Substitutions in a minibinder against HypA

The target was the bacterial hydrogenase maturation factor HypA: MHEMSLASALMEEIDRISRQNNILRIDEVELRIGVLKQVVPQVMEEAFRAVSLGTLAEGAILRQVEIGARALCEDCGMEFVPAPDDFLCPVCGKFSRNLLEGDEILLGSLTCVT

The 70-residue binder began as: NRRVTIYIVQKRLRAGDAVATIVVWDSGEVEMSIELPPGITDRDRRRFEARVERNRRRLAREARRAVAAQ

This is the structural model for those sequences.
């Protein structure tokens, strides 16, 4: 469900872009994924392959690039690097899940034929 | 038919529940969305919007450099 839902949303964005740019075929997709999404790369690749069947992106290579995480402690103003299981501020020790980045999925590039 | 790579220079910005996404295309076109929580103060809104604008300008320069490198 997680990777399949993400792949479906990605394919919808690719379809929109493709119509806007008169793209005939997509050969490679660069996807930038925040570490906190906890995406399993092989499962994501299989999900994308499934949702892209019969589309202009069928058979395209999915290249996945990791985005690091940053969080903000609202109590002391420290920006810090959280881990999936460690959101404690290194200055004041309070738990914070106020994320600045690391939970997003962004399309980075399309290699295509127009 | 031509084979090309379309680069999408983009960034998501957060401040609490405020979220912005900036997308700069190879053409120089900019797509932006900004979602603000209903209770945001004027000070926090202005601070976030200023940060968004600074990042928009930076991403636009980054996109121009990516095109020039092709």
């Amino acid at each position: 469900m997680h990777e399949m839902s993400l792949a479906s949303a990605l394919m919808e964005e690719i379809d929109r872009i493709s119509r806007q740019n008169n793209i005939l075929r997509i050969d490679e997709v660069e996807l930038r994924i925040g570490v906190l999404k906890q995406v399993v790369p092989q499962v994501m690749e299989e999900a994308f392959r499934a949702v892209s069947l019969g589309t202009l992106a069928e058979g395209a290579i999915l290249r996945q690039v990791e985005i690091g995480a940053r969080a903000l402690c609202e109590d002391c103003g420290m920006e810090f690097v959280p881990a999936p299981d460690d959101f404690l501020c290194p200055v004041c020790g309070k738990f914070s899940r106020n994320l600045l980045e690391g939970d997003e999925i962004l399309l980075g590039s399309l290699t295509c034929v127009t | 038919n031509r084979r090309v790579t379309i680069y999408i220079v983009q960034k998501r910005l957060r401040a609490g529940d405020a979220v912005a996404t900036i997308v700069v295309w190879d053409s120089g076109e900019v797509e932006m969305s900004i979602e603000l929580p209903p209770g945001i103060t004027d000070r926090d809104r202005r601070r976030f919007e200023a940060r968004v604008e600074r990042n928009r300008r930076r991403l636009a320069r980054e996109a121009r450099r990516a095109v020039a490198a092709q």

Nothing was assayed; all structures and effects on binding are a model's predictions.

1. With I6V, the binder was predicted to hold the target far more loosely. I6, in the binder's first strand, had packed against target N21, I23 and C112 while hydrogen bonding, backbone to backbone, with L110. The valine design could not be placed reliably. Valine is a carbon shorter and may have underfilled this site. The starting design remained the parent sequence.

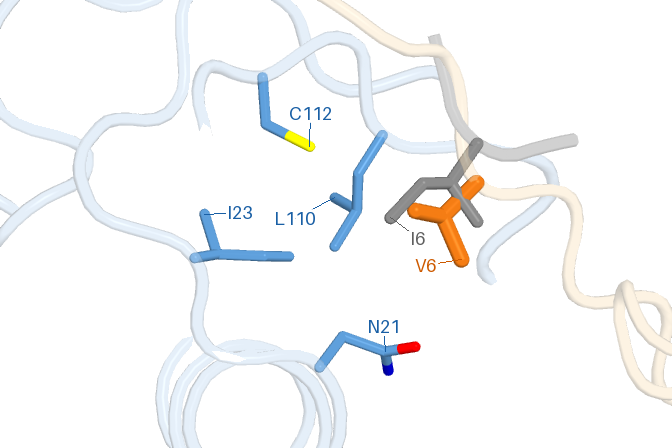
I6V beside target N21, I23, L110 and C112, with the old side chain gray, the new one orange and target residues blue. In every panel, a dashed line is a polar contact in that particular model; the description keeps to bonds found in a majority of the models.

2. My reading of the prediction is that Q10L greatly weakened binding. Further along the same strand, Q10 had rested on target L106 and hydrogen bonded to the backbone of L107. Leucine's side chain cannot make that bond, a possible cause, although the model gave no dependable complex to inspect. Q10 stayed.

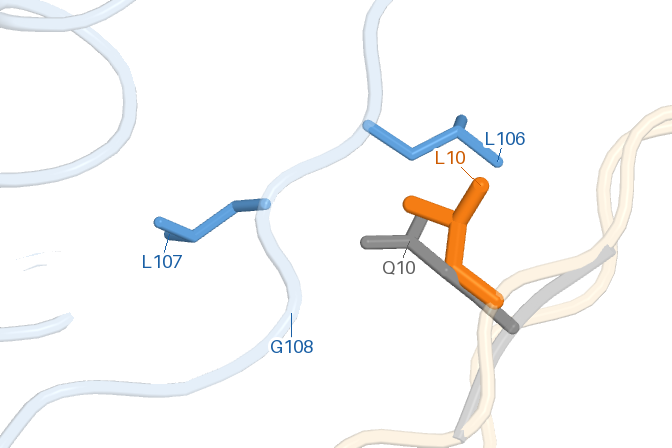
Q10L laid onto the earlier design's pose, with target L106, L107 and G108.

3. As a result of R2K, predicted affinity was neither gained nor lost. Lysine preserved arginine's main-chain pairing with target T114 and added a hydrogen bond from its backbone to that residue, while binder I8 lost touch with target G108. An interaction made through the backbone probably cares little which basic side chain is attached. The parent sequence was retained.

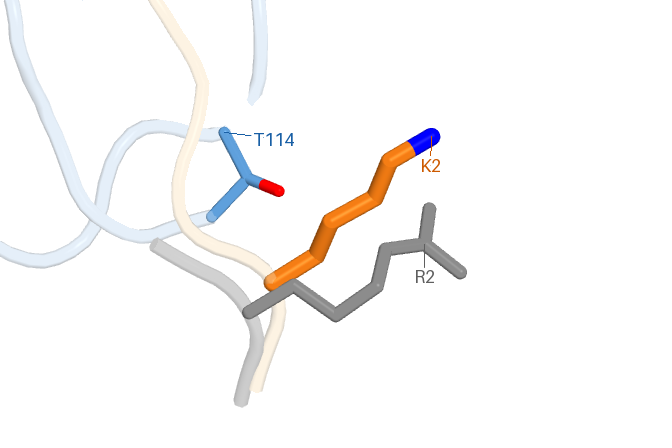
R2K next to target T114.

4. The computed verdict on R14Q was neutral. From a binder loop, R14 had lain against target L99 and formed a salt bridge with D103. Uncharged glutamine only grazed N98, L99 and D103, and binder I8 again left target G108. The salt bridge therefore seemed dispensable, but the substitution was not carried forward.

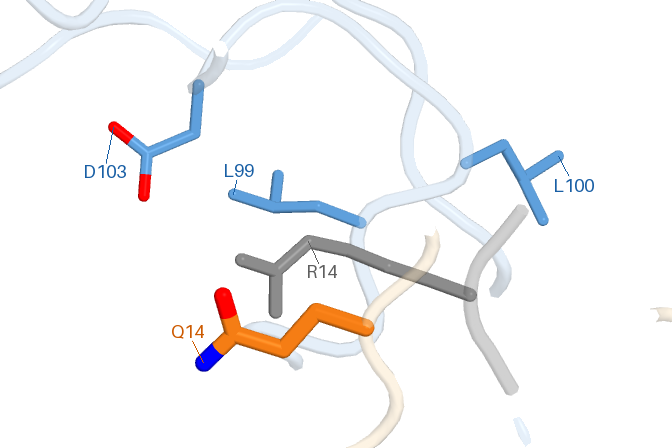
R14Q with target L99, L100 and D103.

5. The Q10E design was predicted to bind much less tightly than the parent sequence, and its position on the target was uncertain. Glutamate has nearly glutamine's shape but replaces the hydrogen-bond-donating amide with a negative charge. Taken with the leucine result, this suggested that a neutral polar group suited the site by target L106 and L107. Q10 was kept.

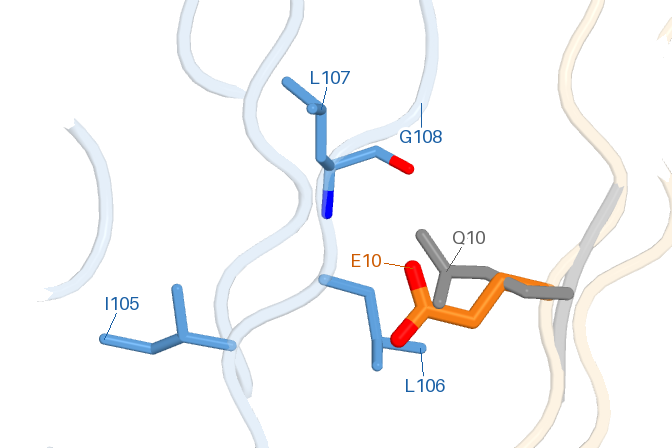
Q10E laid onto the earlier design's pose, with target I105, L106, L107 and G108.

6. Judging from the model, R3H left binding about unchanged. Near the start of the first strand, R3 had formed a salt bridge with target D27 but also sat close to the like charge of target R25. Histidine gave up both and leaned on target V113 instead, so the gains and losses may have cancelled. The parent sequence stood.

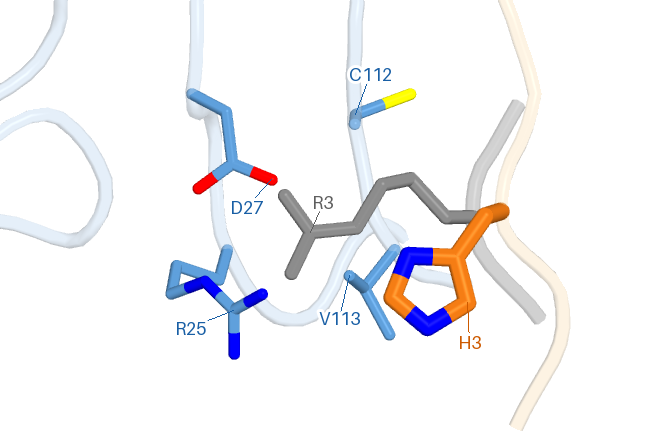
R3H among target R25, D27, C112 and V113.

7. I8L brought a loss of predicted affinity. In the first strand, I8 had packed against target L107 and G108, pairing its backbone with G108. No trustworthy placement emerged for leucine. It has the same volume but branches further from the backbone, which may have suited both the strand and the local packing less well. It was dropped.

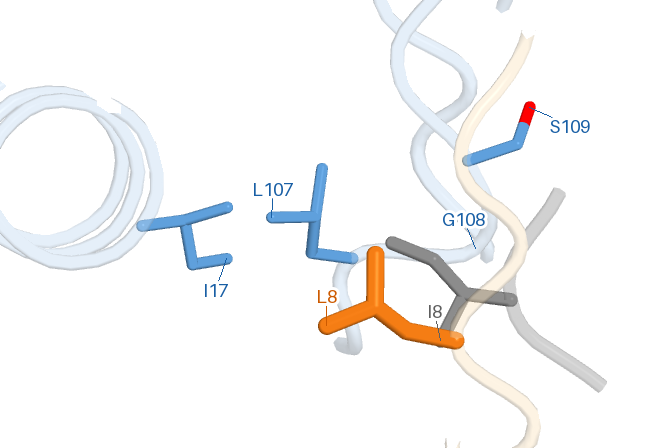
I8L with target I17, L107, G108 and S109.

8. I8V was computed to be strongly stabilizing for binding. Valine kept the packing on target L107 and the backbone bond to G108, but no longer packed against G108. Elsewhere, binder V4 gained contact with target C112, and binder I6 with target I17. Binder T5 and Q10 lost their hydrogen bonds to target T111 and L107, and binder R12 came away from target E104. Perhaps a smaller residue, still β-branched, let the strand seat better. This became the parent sequence.

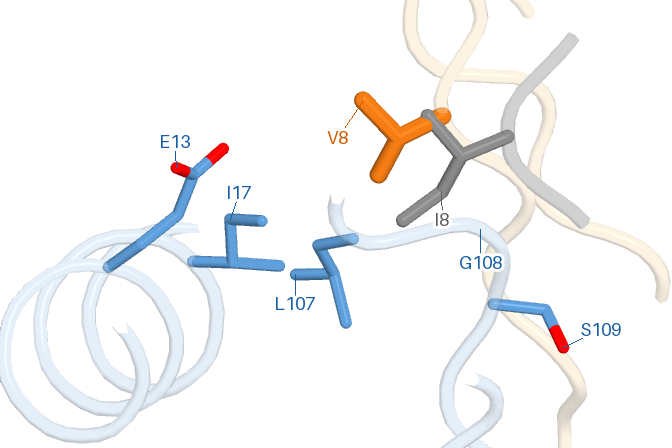
I8V with target E13, I17, L107, G108 and S109.

9. With T5N, the modelled binder held on far more loosely. T5 had only brushed target S109, L110 and T111 in the parent sequence, and the asparagine design had no reliable binding mode, so contacts do not explain the drop. Threonine favors β-strands much more than asparagine does, and may have been supporting the strand itself. T5 stayed.

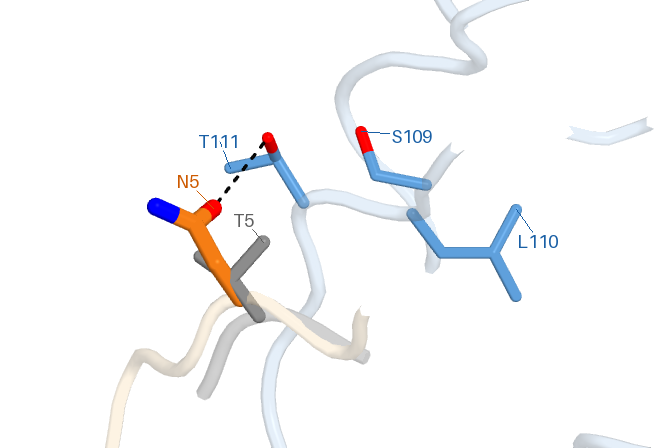
T5N alongside target S109, L110 and T111.

10. I take the prediction to mean that R2K, V8R and T41S together severely weakened binding. The complex could not be modelled with confidence. R2K alone had been neutral earlier, and T41, in a binder loop, had no persistent target contact. Suspicion thus falls on the long, charged arginine replacing valine against target L107, though this design did not isolate it. None was kept.

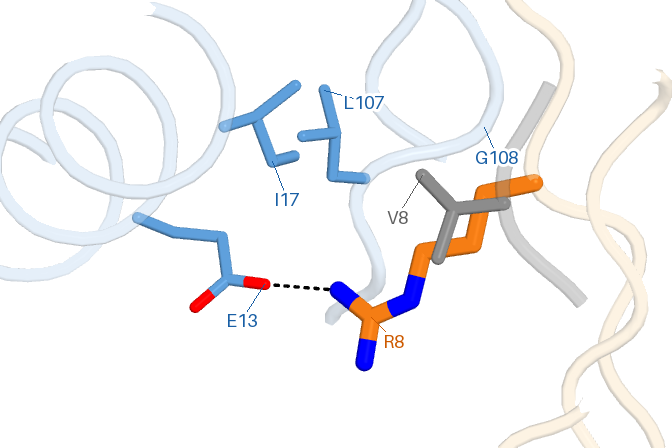
V8R with target E13, I17, L107 and G108.

11. When R2H, R3K and I6L were combined, much of the predicted affinity was lost. H2 maintained the backbone bond to target T114, while K3 lost the D27 salt bridge and merely skimmed C112. L6 still paired with target L110 and touched N21, but gave up isoleucine's packing on I17, I23 and C112. That loss is a plausible cause, although the substitutions cannot be separated here. The parent sequence was unchanged.

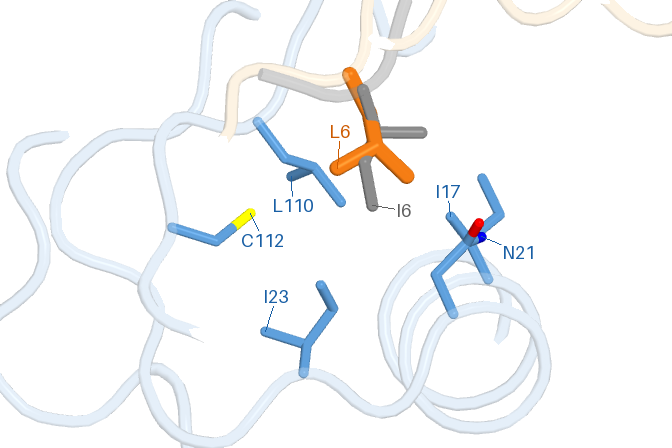
I6L with target I17, N21, I23, L110 and C112.

12. The model judged T21L stabilizing for binding. In the binder's second strand, T21 had made no lasting contact with the target. The longer leucine reached I17 on a target helix, probably extending the nonpolar packing that binder I6 already made there. This design became the parent sequence.

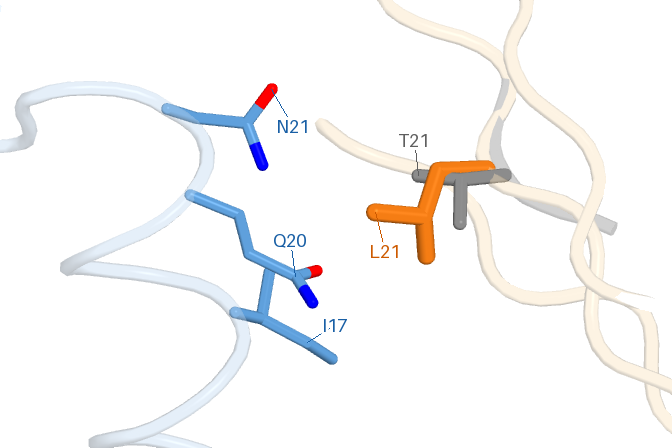
Binder substitution T21L with target I17, Q20 and N21.

13. Carrying V4A, L21Q and W25Y, the binder was predicted to bind more tightly. A4 kept the backbone bond to target C112 but lost valine's packing there. Q21 still lay against target I17 and added hydrogen bonds to target Q20 and N21. In the second strand, Y25 scarcely reached target T114, which tryptophan had packed against, and binder T5 regained its bond to target T111. Glutamine seems well matched to a helix face offering both hydrocarbon and amides, but no single substitution can take the credit. All three entered the parent sequence.

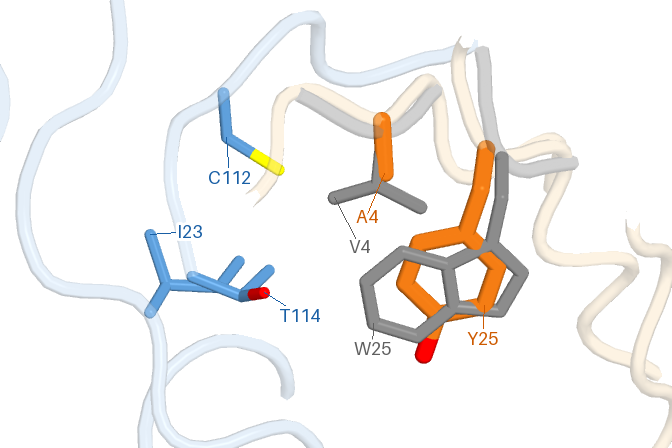
V4A and W25Y with target I23, C112 and T114.

14. As I read the model, N1P made little difference to binding. The binder's terminal N1 had rested on target V113, whereas proline made only glancing contact with L24, V113 and T114. Packing at this end of the chain apparently mattered little. N1 was retained.

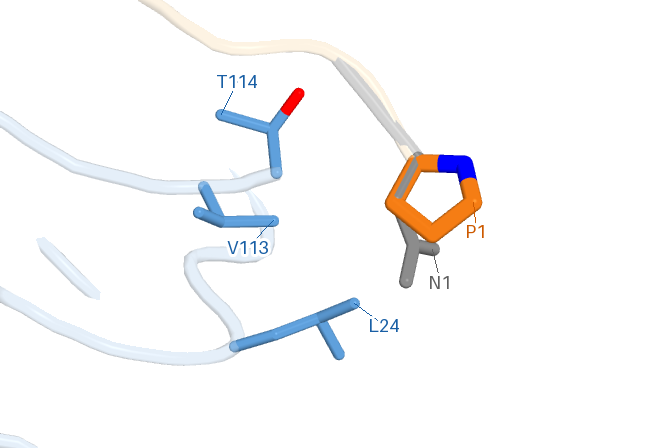
N1P near target L24, V113 and T114.

15. As a result of R3N, V8A and Y25T, computed affinity fell sharply, and no convincing complex remained. Asparagine removed the charge that had paired with target D27, alanine offered less to pack against target L107, and threonine replaced a tyrosine that had hardly met the target. Alanine may have been too small, or the binder's own sheet may have suffered. The parent sequence stayed.

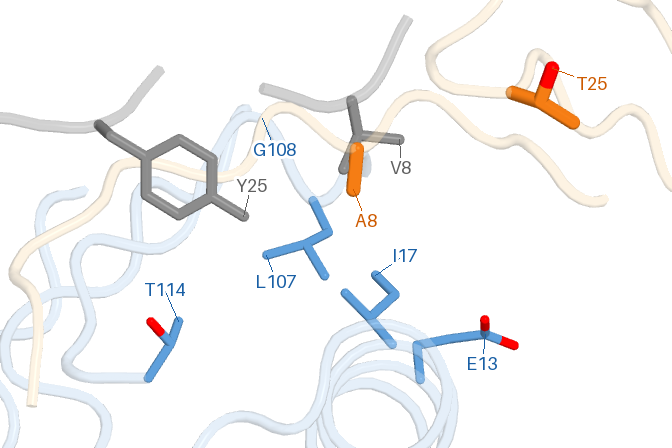
V8A and Y25T with target E13, I17, L107, G108 and T114.

16. The predicted effect of N1Q, R3K and E35D together was neutral. Q1 packed against target L24 as well as V113. K3 lost both the attraction to target D27 and the proximity to R25, only brushing C112. In the third strand, D35 lost glutamate's faint contact with target Q20. These positions seemed tolerant, and the substitutions were not adopted.

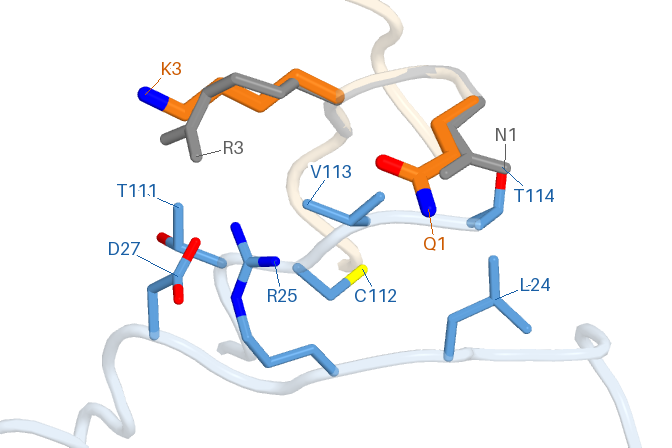
N1Q and R3K with target L24, R25, D27, T111, C112, V113 and T114.

The best was design 13, which carried V4A, I8V, T21Q and W25Y relative to the start. It had a confidently modelled interface and was predicted to bind far better than the starting design.

Its sequence was: NRRATIYVVQKRLRAGDAVAQIVVYDSGEVEMSIELPPGITDRDRRRFEARVERNRRRLAREARRAVAAQ

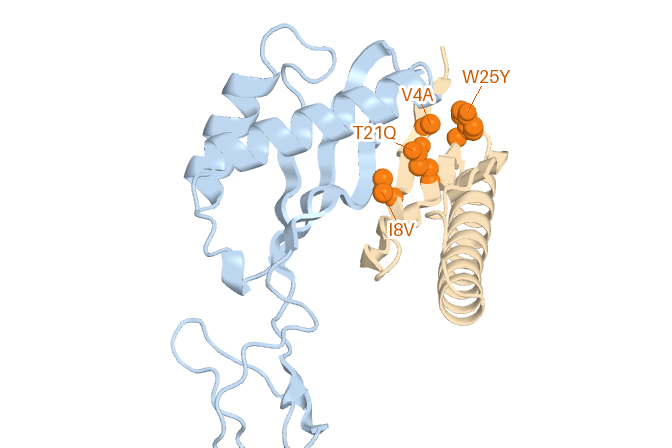
The final complex, with the target pale blue, the binder pale orange and side chains that differ from the start as orange spheres.

For HypA, the predictions favor a binder strand whose positions 2, 4, 6 and 8 pair through the backbone with target T114, C112, L110 and G108. Position 6 does best with isoleucine, which reaches target I17, N21, I23 and C112, and position 8 with compact, β-branched valine against L107. Threonine is preferred at 5, beside target T111, and neutral glutamine at 10, against L106. From the second strand, position 21 benefits from reaching target I17; the best design had glutamine there, also bonding to target Q20 and N21.

Positions 1 to 3 and 14 appear more forgiving, and neither the D27 nor the D103 salt bridge looks essential. The predictions argue against valine at 6, leucine at 8, asparagine at 5, and leucine or glutamate at 10. Leucine at 6 and arginine or alanine at 8 are also suspect, though they were tried only alongside other substitutions.